Biochemist: The target is purine nucleoside phosphorylase from Alphaproteobacteria, with this sequence: MFFFKETKKYTQIQYAFFSRKNGVSKGIYNSLNCGMSSKDKKGNVQKNRIIALKKIGLDNKKLIIPNQIHSNKVRIVNNDSKNKQINADGLITKSEKIVLGILTADCAPVFFFDYKKSIISAIHAGWRGAKNDIIYNTIKLMLECGSKLNNIVSCIGPCIGKESYLINNDFYNKFVIENSKNKRFFLIKNNKMKFDLKSYIVEKIKKSGVKKIYFSSFDTFKDKKNFFSYRRSLIYKEKDYGRCLSIISLNGK

The starting minibinder is: MIDDLLLLLERRQGIDNDDPVEVEIEFDDDGDFIMTVVVTDAKGRETIYVIDRHGKLLDKKPLN

Predicted structure:
């Protein structure tokens, strides 16, 4: 599991970005596949989610994972929320009784937390959600819940790296037509175009007014040992792919 | 670009491009920023670098 060492000082918050390791799943899902929508055995996915929760002492709390649809939609959730279908790509809570979860395989899992007001959020940020301002929507809704902008810290988990994110001209044109300054998020070399999802997300977070941002150099496509990758599964012509779980919770007193 | 600053740091400090990097970025009200970069080498040794928006090295602190 991965977390930023410097964020240990925020004792009101627990979180982790889990790798693909140390689960019960086999084959293409080896081993910590947490995606219930996958073709993996549902019993393995359930066990893997419990393993992840136990690893940071959160197995006594209710895990809520939305039905992620690559949207910009964000929902406030509380202890009464069931794992009933929540069609959103972001969740916000003030409840100490729940754990927010996000599933990824190349898209970015992004956490925001207000370390003074004890408000947390978790989002699934692919190019569609990021371009359609899921980050702005999340921050705006956190402020409506009582957050203070200067208290909000962001953690960006492992995602596809810019050297790995091949795209086409139509994709590039969508971003540049919207704003020509978006050219800076693209690498064009040898008739290949690549997108820097992580830097695009950092820019969107900065523009929302969040000043402290943590991220790593991990590339989920390149790092087959540690991460599931949708893009890599296509290269290998695999029938399906596993999903990495990322979780965040408030510490109970 | 943030990645360009990381590449510049790696080149100037002789850091292996495959070494894991953890970054803290903190913006001020004017959009200026400080980057704190933790590099872990193949032996697991961690070095902390602090750079400004122009890539100027402000601090370097090895972990023992």
């Amino acid at each position: 599991m991965f977390f930023f060492k410097e964020t240990k000082k925020y004792t009101q918050i627990q979180y982790a970005f889990f790798s693909r390791k140390n689960g019960v799943s086999k084959g293409i899902y080896n081993s910590l596949n947490c995606g219930m929508s996958s073709k993996d055995k549902k019993g393995n996915v359930q066990k893997n989610r419990i393993i992840a929760l136990k690893k940071i002492g959160l197995d006594n709390k209710k895990l809520i994972i939305p039905n992620q649809i690559h949207s910009n939609k964000v929902r406030i959730v509380n202890n009464d929320s069931k794992n009933k279908q929540i069609n959103a790509d972001g969740l916000i809570t003030k409840s100490e009784k729940i754990v927010l979860g996000i599933l990824t395989a190349d898209c970015a899992p992004v956490f925001f937390f207000d370390y003074k007001k004890s408000i947390i959020s978790a989002i699934h940020a692919g190019w569609r959600g990021a371009k359609n301002d899921i980050i702005y929507n999340t921050i705006k809704l956190m402020l409506e819940c009582g957050s203070k902008l200067n208290n909000i810290v962001s953690c960006i988990g492992p995602c596809i790296g810019k050297e790995s994110y091949l795209i086409n001209n139509d994709f590039y044109n969508k971003f540049v037509i919207e704003n020509s300054k978006n050219k800076r998020f693209f690498l064009i070399k040898n008739n290949k175009m690549k997108f820097d999802l992580k830097s695009y997300i950092v820019e969107k977070i900065k523009k929302s007014g969040v000043k402290k941002i943590y991220f790593s150099s991990f590339d989920t496509f390149k790092d087959k040992k540690n991460f599931f990758s949708y893009r890599r599964s296509l290269i290998y012509k695999e029938k399906d792919y596993g999903r990495c779980l990322s979780i965040i919770s408030l510490n109970g007193k | 670009m943030i990645d360009d600053l990381l590449l510049l740091l790696e080149r100037r400090q002789g850091i292996d491009n495959d070494d894991p990097v953890e970054v803290e970025i903190e913006f001020d009200d004017d959009g200026d920023f400080i980057m704190t970069v933790v590099v872990t080498d193949a032996k697991g040794r961690e070095t902390i670098y602090v750079i400004d928006r122009h890539g100027k090295l402000l601090d370097k602190k090895p972990l023992n």

Structural biologist: All the structures and binding effects here are predictions from computer-modelled interfaces, not measurements.

Biochemist: The first round changes the binder's first strand, V21→M. What happens?

Structural biologist: It outperforms the starting design in silico and becomes the parent sequence. Valine and methionine both hydrogen-bond to target S217 through the backbone, but the longer methionine also rests against that serine, which may explain the gain. Elsewhere, binder P20 meets target F218, binder I25 meets target F215, and binder E22 hydrogen-bonds to the backbone of target K5.

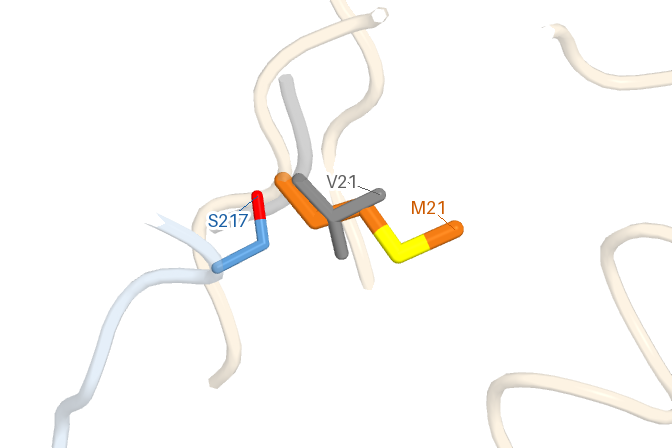
V21→M beside target S217, with the old side chain in gray, the new one in orange and the target in blue. In every panel, a dashed line is a polar contact in that particular model; the text counts only contacts that most of the models share.

Biochemist: Further along that strand, what about I25→V?

Structural biologist: That underperforms the parent sequence, so isoleucine stays. Valine keeps the backbone hydrogen bond to target I213 and the contact with target F215, but with one carbon fewer it probably fills this hydrophobic space less well. Binder I2 also loses touch with target V202, although binder D3 gains a salt bridge to target K162.

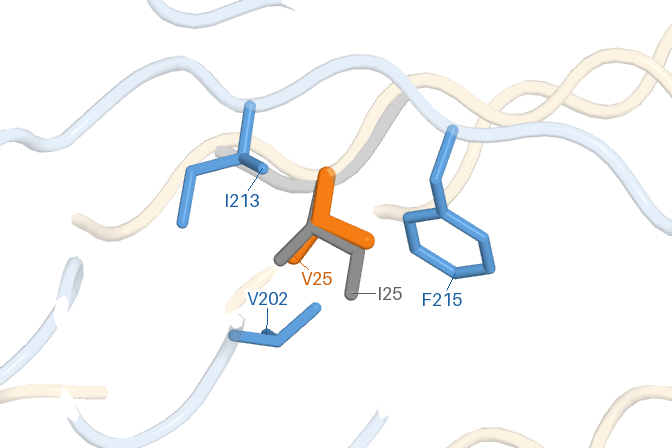
I25→V with target V202, I213 and F215.

Biochemist: And P20→R, in the loop before the strand?

Structural biologist: The prediction is about level, and proline is retained. Either residue lies against target F218. Binder D3 gains a salt bridge to target K162 while binder E22 loses its hydrogen bond to target K5, so those shifts may offset each other.

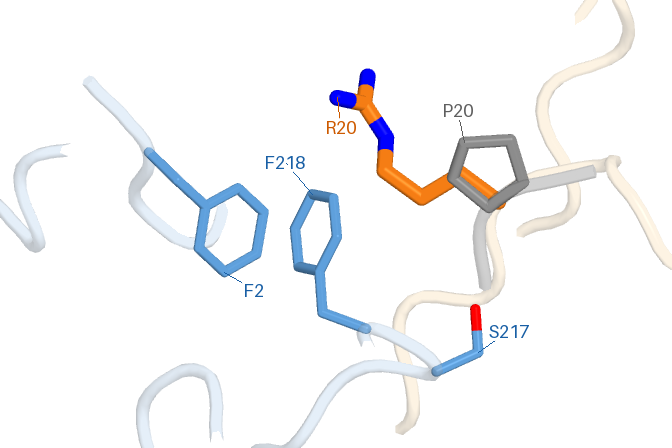
P20→R near target F2, S217 and F218.

Biochemist: What does D3→T do in the binder's first helix?

Structural biologist: It outperforms the parent sequence by a wide margin in silico and is carried forward. Aspartate touches target K162 but puts a negative charge close to target D196. Neutral threonine sits against D196 and hydrogen-bonds to target K162, D196 and S199. The likely benefit is that a small hydroxyl-bearing residue suits this polar patch without the charge repulsion.

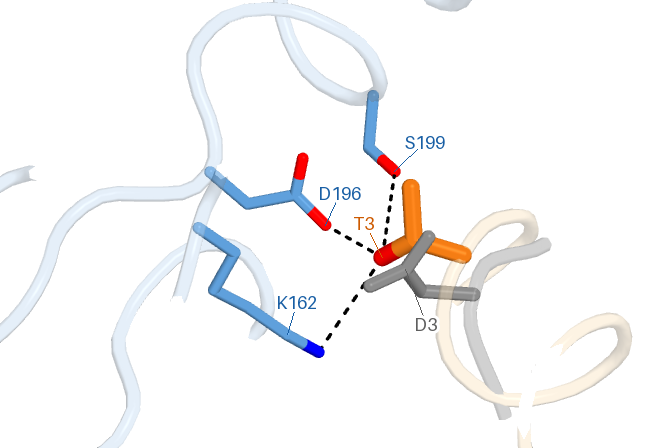
D3→T among target K162, D196 and S199.

Biochemist: How does the loop change D29→W fare?

Structural biologist: It underperforms badly, and aspartate remains. A salt bridge to target K211 gives way to a glancing contact, and binder I25 loses its packing against target I213. The bulky indole may be hard to accommodate, though this round alone cannot separate added bulk from lost charge.

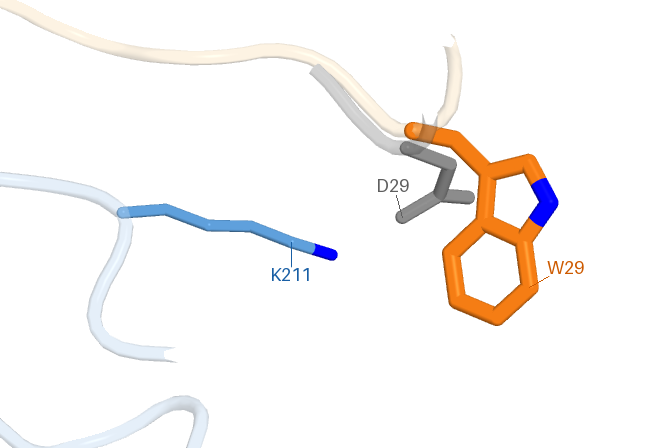
D29→W beside target K211.

Biochemist: Back on the first strand, what comes of M21→F?

Structural biologist: The variant falls far below the parent sequence in silico, so methionine stays. Phenylalanine preserves the backbone bonding and packing with target S217, so the local contacts don't explain it. The losses are in the helix: binder T3 and D4 give up their bonds to target K162, and T3 no longer nestles against target D196. Perhaps the rigid ring shifts how the binder sits.

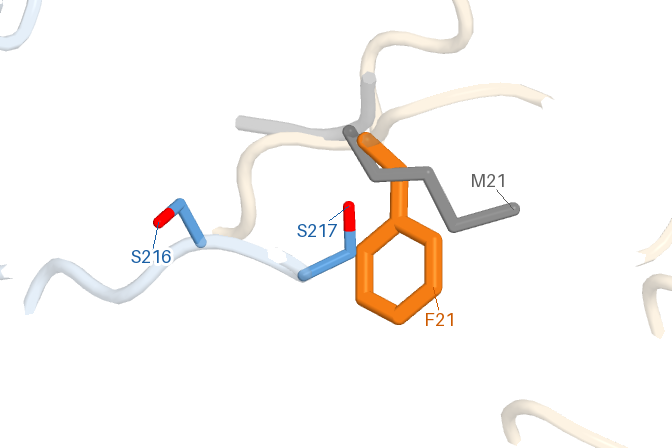
M21→F with target S216 and S217.

Biochemist: What about M1→Y, at the binder's amino terminus?

Structural biologist: It performs much like the parent sequence and isn't adopted. Methionine lies against target R184, F185 and S199, whereas tyrosine only grazes R184, F185 and some neighbours. Binder T3 also loses a hydrogen bond to target S199. Close packing at this terminus seems to matter little.

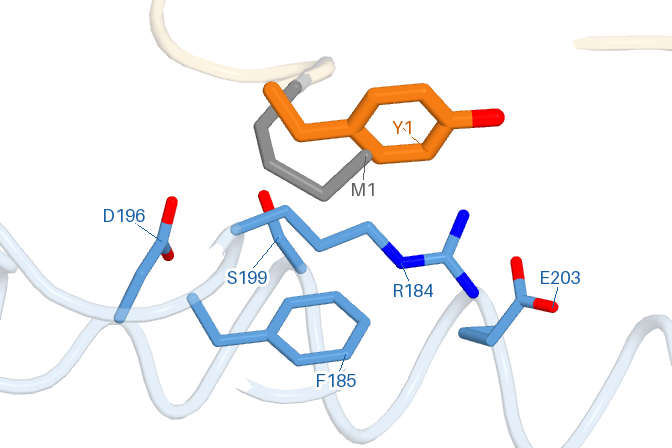
M1→Y near target R184, F185, D196, S199 and E203.

Biochemist: Next door in the helix, how does I2→Q do?

Structural biologist: It underperforms severely and is dropped. Isoleucine contacts target V202 and F215, but the glutamine variant cannot be placed reliably on the target, so its contacts are unknown. I infer that a polar amide is a poor cover for those hydrophobic side chains.

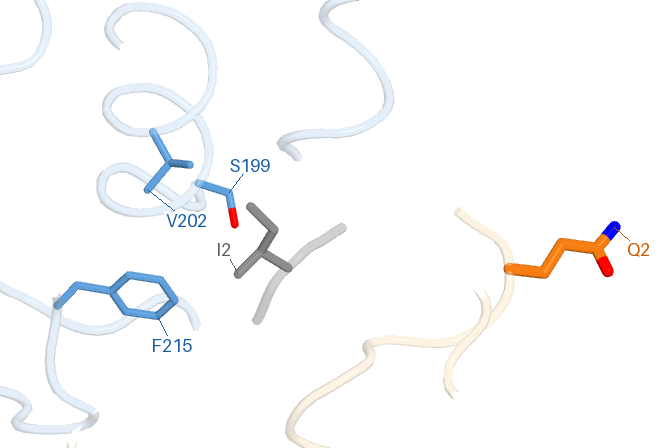
I2→Q laid onto the parent sequence's pose, with target S199, V202 and F215.

Biochemist: And P62→K, in the binder's fourth strand?

Structural biologist: There is essentially no predicted difference, and proline stays. Neither residue makes lasting contact with the target, which fits that result. Binder F27 loses a contact with target V202 at no evident cost.

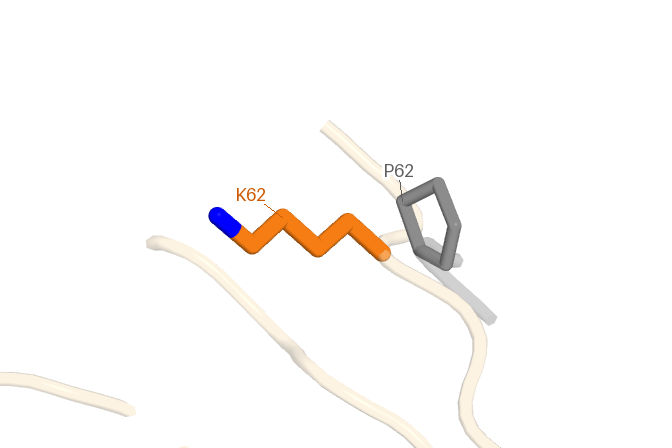
P62→K, with no target residue close enough to be drawn.

Biochemist: Returning to the helix, what happens with I2→Y?

Structural biologist: Tyrosine outperforms isoleucine in silico and joins M21 and T3 in the parent sequence. It gives up target F215 but keeps target V202, leans on target S199 and E203, and hydrogen-bonds to E203 while its backbone bonds to S199. A ring with a polar tip plausibly suits this boundary between hydrophobic and charged surface. Binder M35 now reaches target F215, and binder T3 meets target K198 while losing its bond to target K162. Binder D4 also comes near the like-charged target D196.

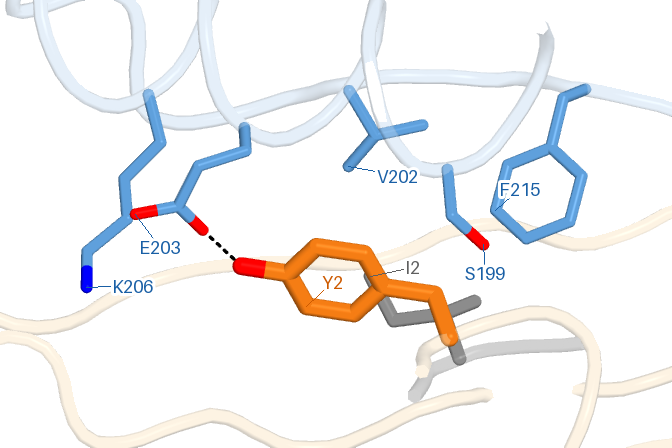
I2→Y with target S199, V202, E203, K206 and F215.

Biochemist: At the same position, what does Y2→K give?

Structural biologist: It underperforms heavily, so tyrosine is kept. Lysine touches target V202 and forms a salt bridge with target E203, but lacks tyrosine's contacts with target S199. Binder T3 also loses its packing against target K198 and its backbone bond to S199. New bonds from binder T3 to target K162 and binder E24 to target K212 don't compensate, suggesting that the ring's fit matters more than charge pairing.

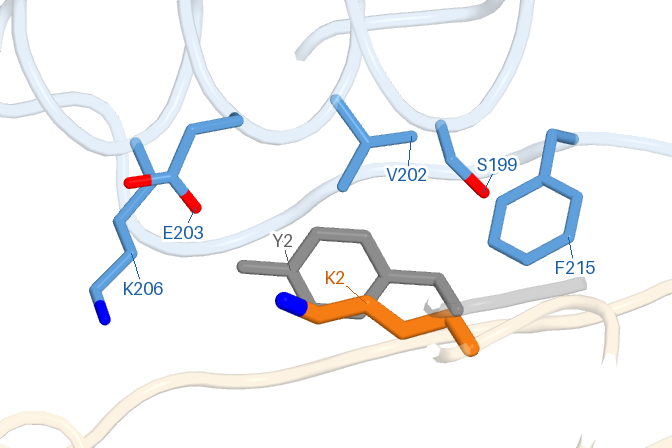
Y2→K with target S199, V202, E203, K206 and F215.

Biochemist: How about I25→Q on the first strand?

Structural biologist: This one underperforms by a large margin and is set aside. In the current parent sequence, isoleucine sits among target V202, I213 and F215, with a backbone hydrogen bond to I213. The glutamine variant has no dependable modelled placement. Burying an amide among nonpolar groups is generally costly, which could be the reason.

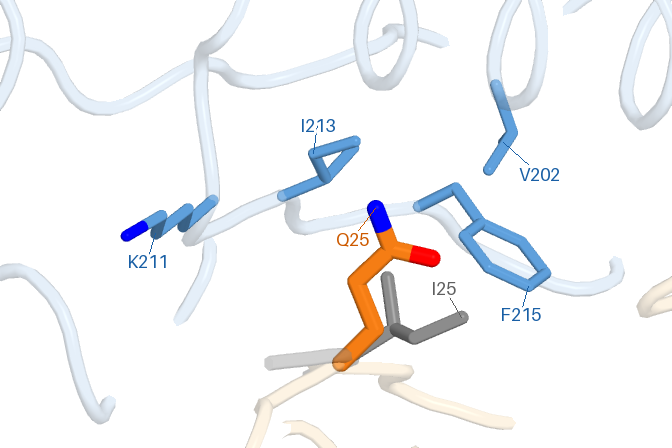
I25→Q laid onto the parent sequence's pose, with target V202, K211, I213 and F215.

Biochemist: What if the terminal side chain is removed, with M1→G?

Structural biologist: The result is roughly a tie, and methionine remains. Its packing against target R184 and F185 is replaced by faint contact with target R184 and S199. Binder L6 and M35 lose target F215, while binder E24 moves away from the like-charged target E6. As with tyrosine, position 1 appears tolerant.

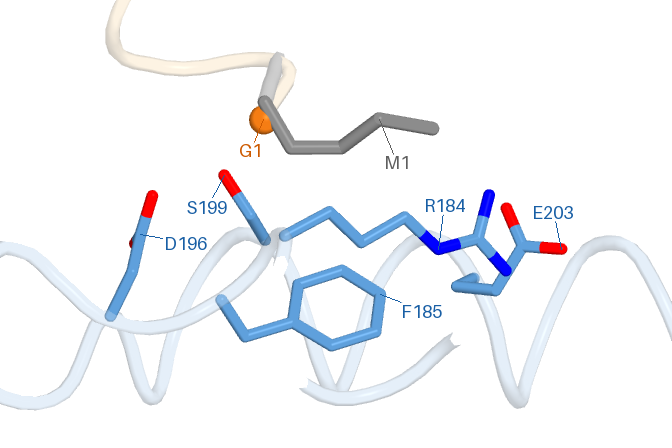
M1→G near target R184, F185, D196, S199 and E203.

Biochemist: And D29→S in the loop?

Structural biologist: It is on a par with the parent sequence, which keeps aspartate. Serine only brushes target K211, so the salt bridge seems dispensable. That points to tryptophan's bulk, more than the missing charge, as the cause of the earlier drop here.

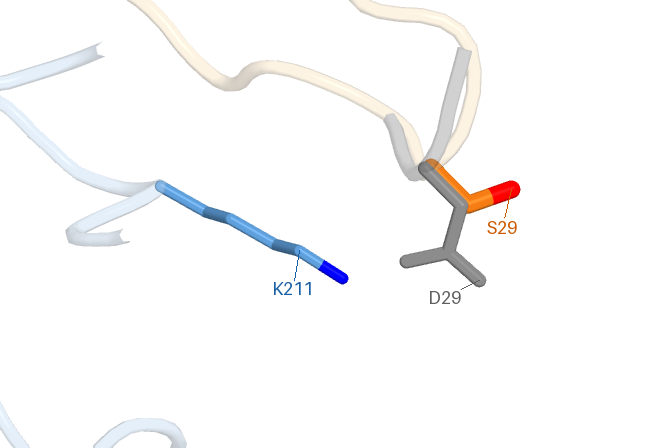
D29→S beside target K211.

Biochemist: What does E22→Q do on the first strand?

Structural biologist: It makes little difference in silico and isn't carried forward. Glutamate lies against target F2 and F4 and hydrogen-bonds to the backbone of target K5. Glutamine keeps F4 and bonds to the backbone of target F3 instead, apparently an even exchange.

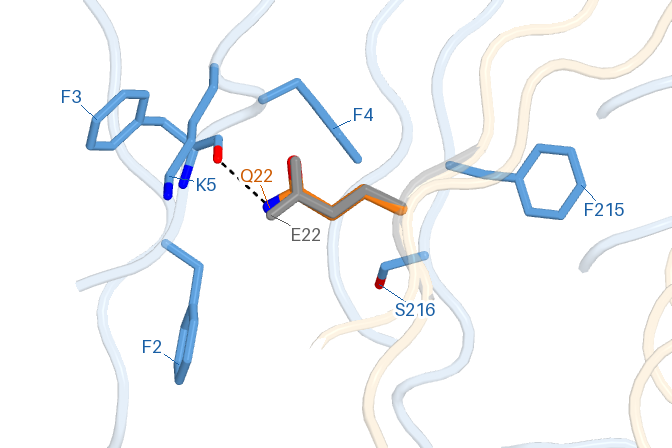
E22→Q with target F2, F3, F4, K5, F215 and S216.

Biochemist: And E22→A at the same spot?

Structural biologist: Again the outcome is about even, so glutamate stays. Alanine still touches target F4, without the target F2 contact or the hydrogen bond, and binder E24 gains contact with target K212. Neither charge nor side-chain hydrogen bonding looks essential at position 22.

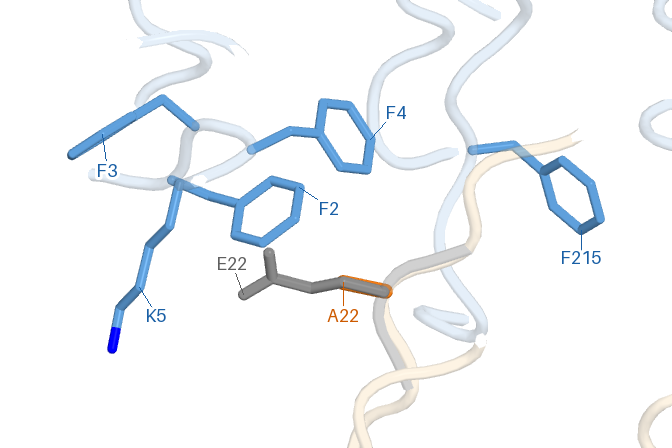
E22→A with target F2, F3, F4, K5 and F215.

Biochemist: Staying on the first strand, what happens with I25→W?

Structural biologist: It underperforms sharply in silico, and the parent sequence keeps isoleucine. That residue fits against target V202, I213 and F215 and bonds to the backbone of I213, whereas the tryptophan variant's position on the target is too uncertain to assign contacts. The indole is probably too large for the space. Together with valine and glutamine, this suggests that the site selects for both size and nonpolar character.

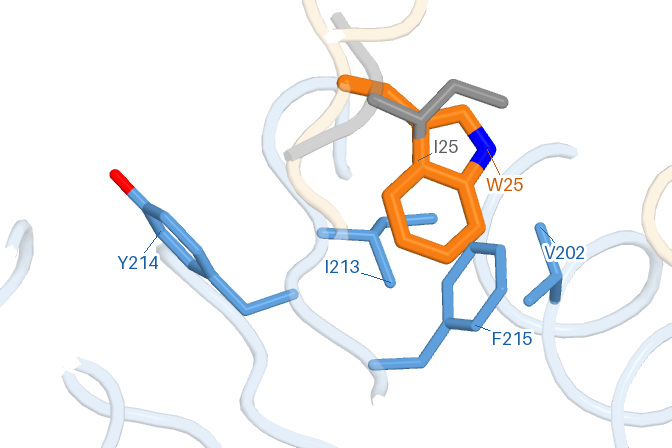
I25→W laid onto the parent sequence's pose, with target V202, I213, Y214 and F215.

Biochemist: How does E24→F, on that same strand, compare?

Structural biologist: It roughly matches the parent sequence and isn't adopted. Glutamate touches and hydrogen-bonds to target Y214 but sits near the negative target E6. Phenylalanine sheds both the bond and the repulsion, resting against target K212 and Y214. Binder E26 also meets K212, while binder I25 loses packing with target I213 and binder M35 with target F215. The gains and losses may cancel.

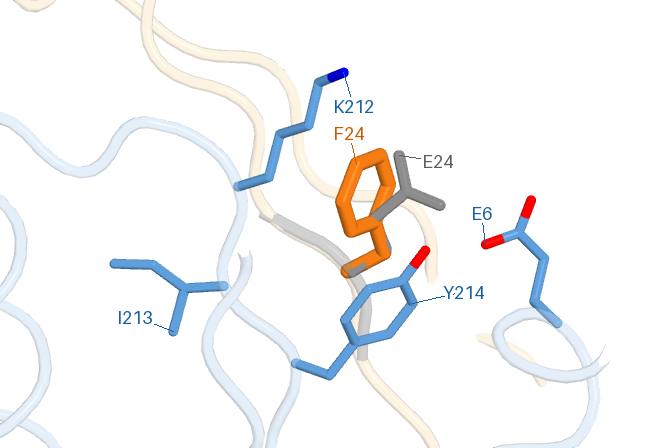
E24→F with target E6, K212, I213 and Y214.

Biochemist: Which design comes out best overall?

Structural biologist: The one carrying V21→M, D3→T and I2→Y, which far outperforms the start in silico and has a confidently predicted interface: MYTDLLLLLERRQGIDNDDPMEVEIEFDDDGDFIMTVVVTDAKGRETIYVIDRHGKLLDKKPLN

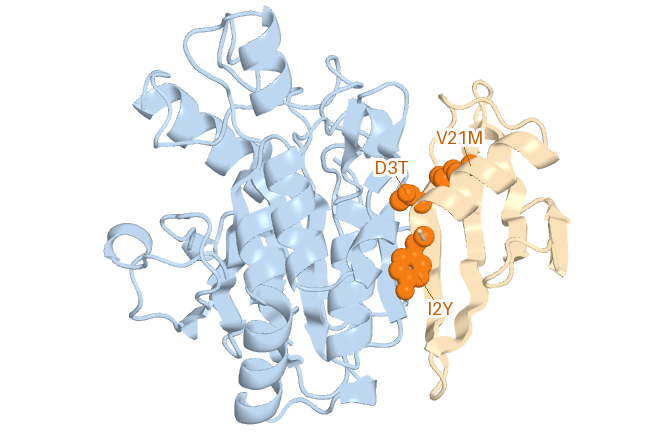
The whole final complex, with the target in pale blue, the binder in pale orange and the side chains that differ from the start as orange spheres.

Biochemist: What does this target want from a binder?

Structural biologist: The predictions favor a binder strand paired with the target's, with backbone hydrogen bonds from binder M21, V23, I25 and F27 to target S217, F215, I213 and K211 respectively. Binder V23, I25 and F27 cover the hydrophobic surface of target V202, I213 and F215. Isoleucine is preferred at position 25, and flexible methionine at 21. In the helix, the predictions favor tyrosine at 2, combining packing with a hydrogen bond to target E203, and small, neutral threonine at 3 beside target D196.

Binder positions 1, 20, 22, 24 and 62 tolerate the changes tried, and 29 accepts serine. The choices to avoid, on these predictions, are glutamine or lysine at 2, a negative charge at 3, phenylalanine at 21, a smaller, polar or much bulkier side chain at 25, and tryptophan at 29.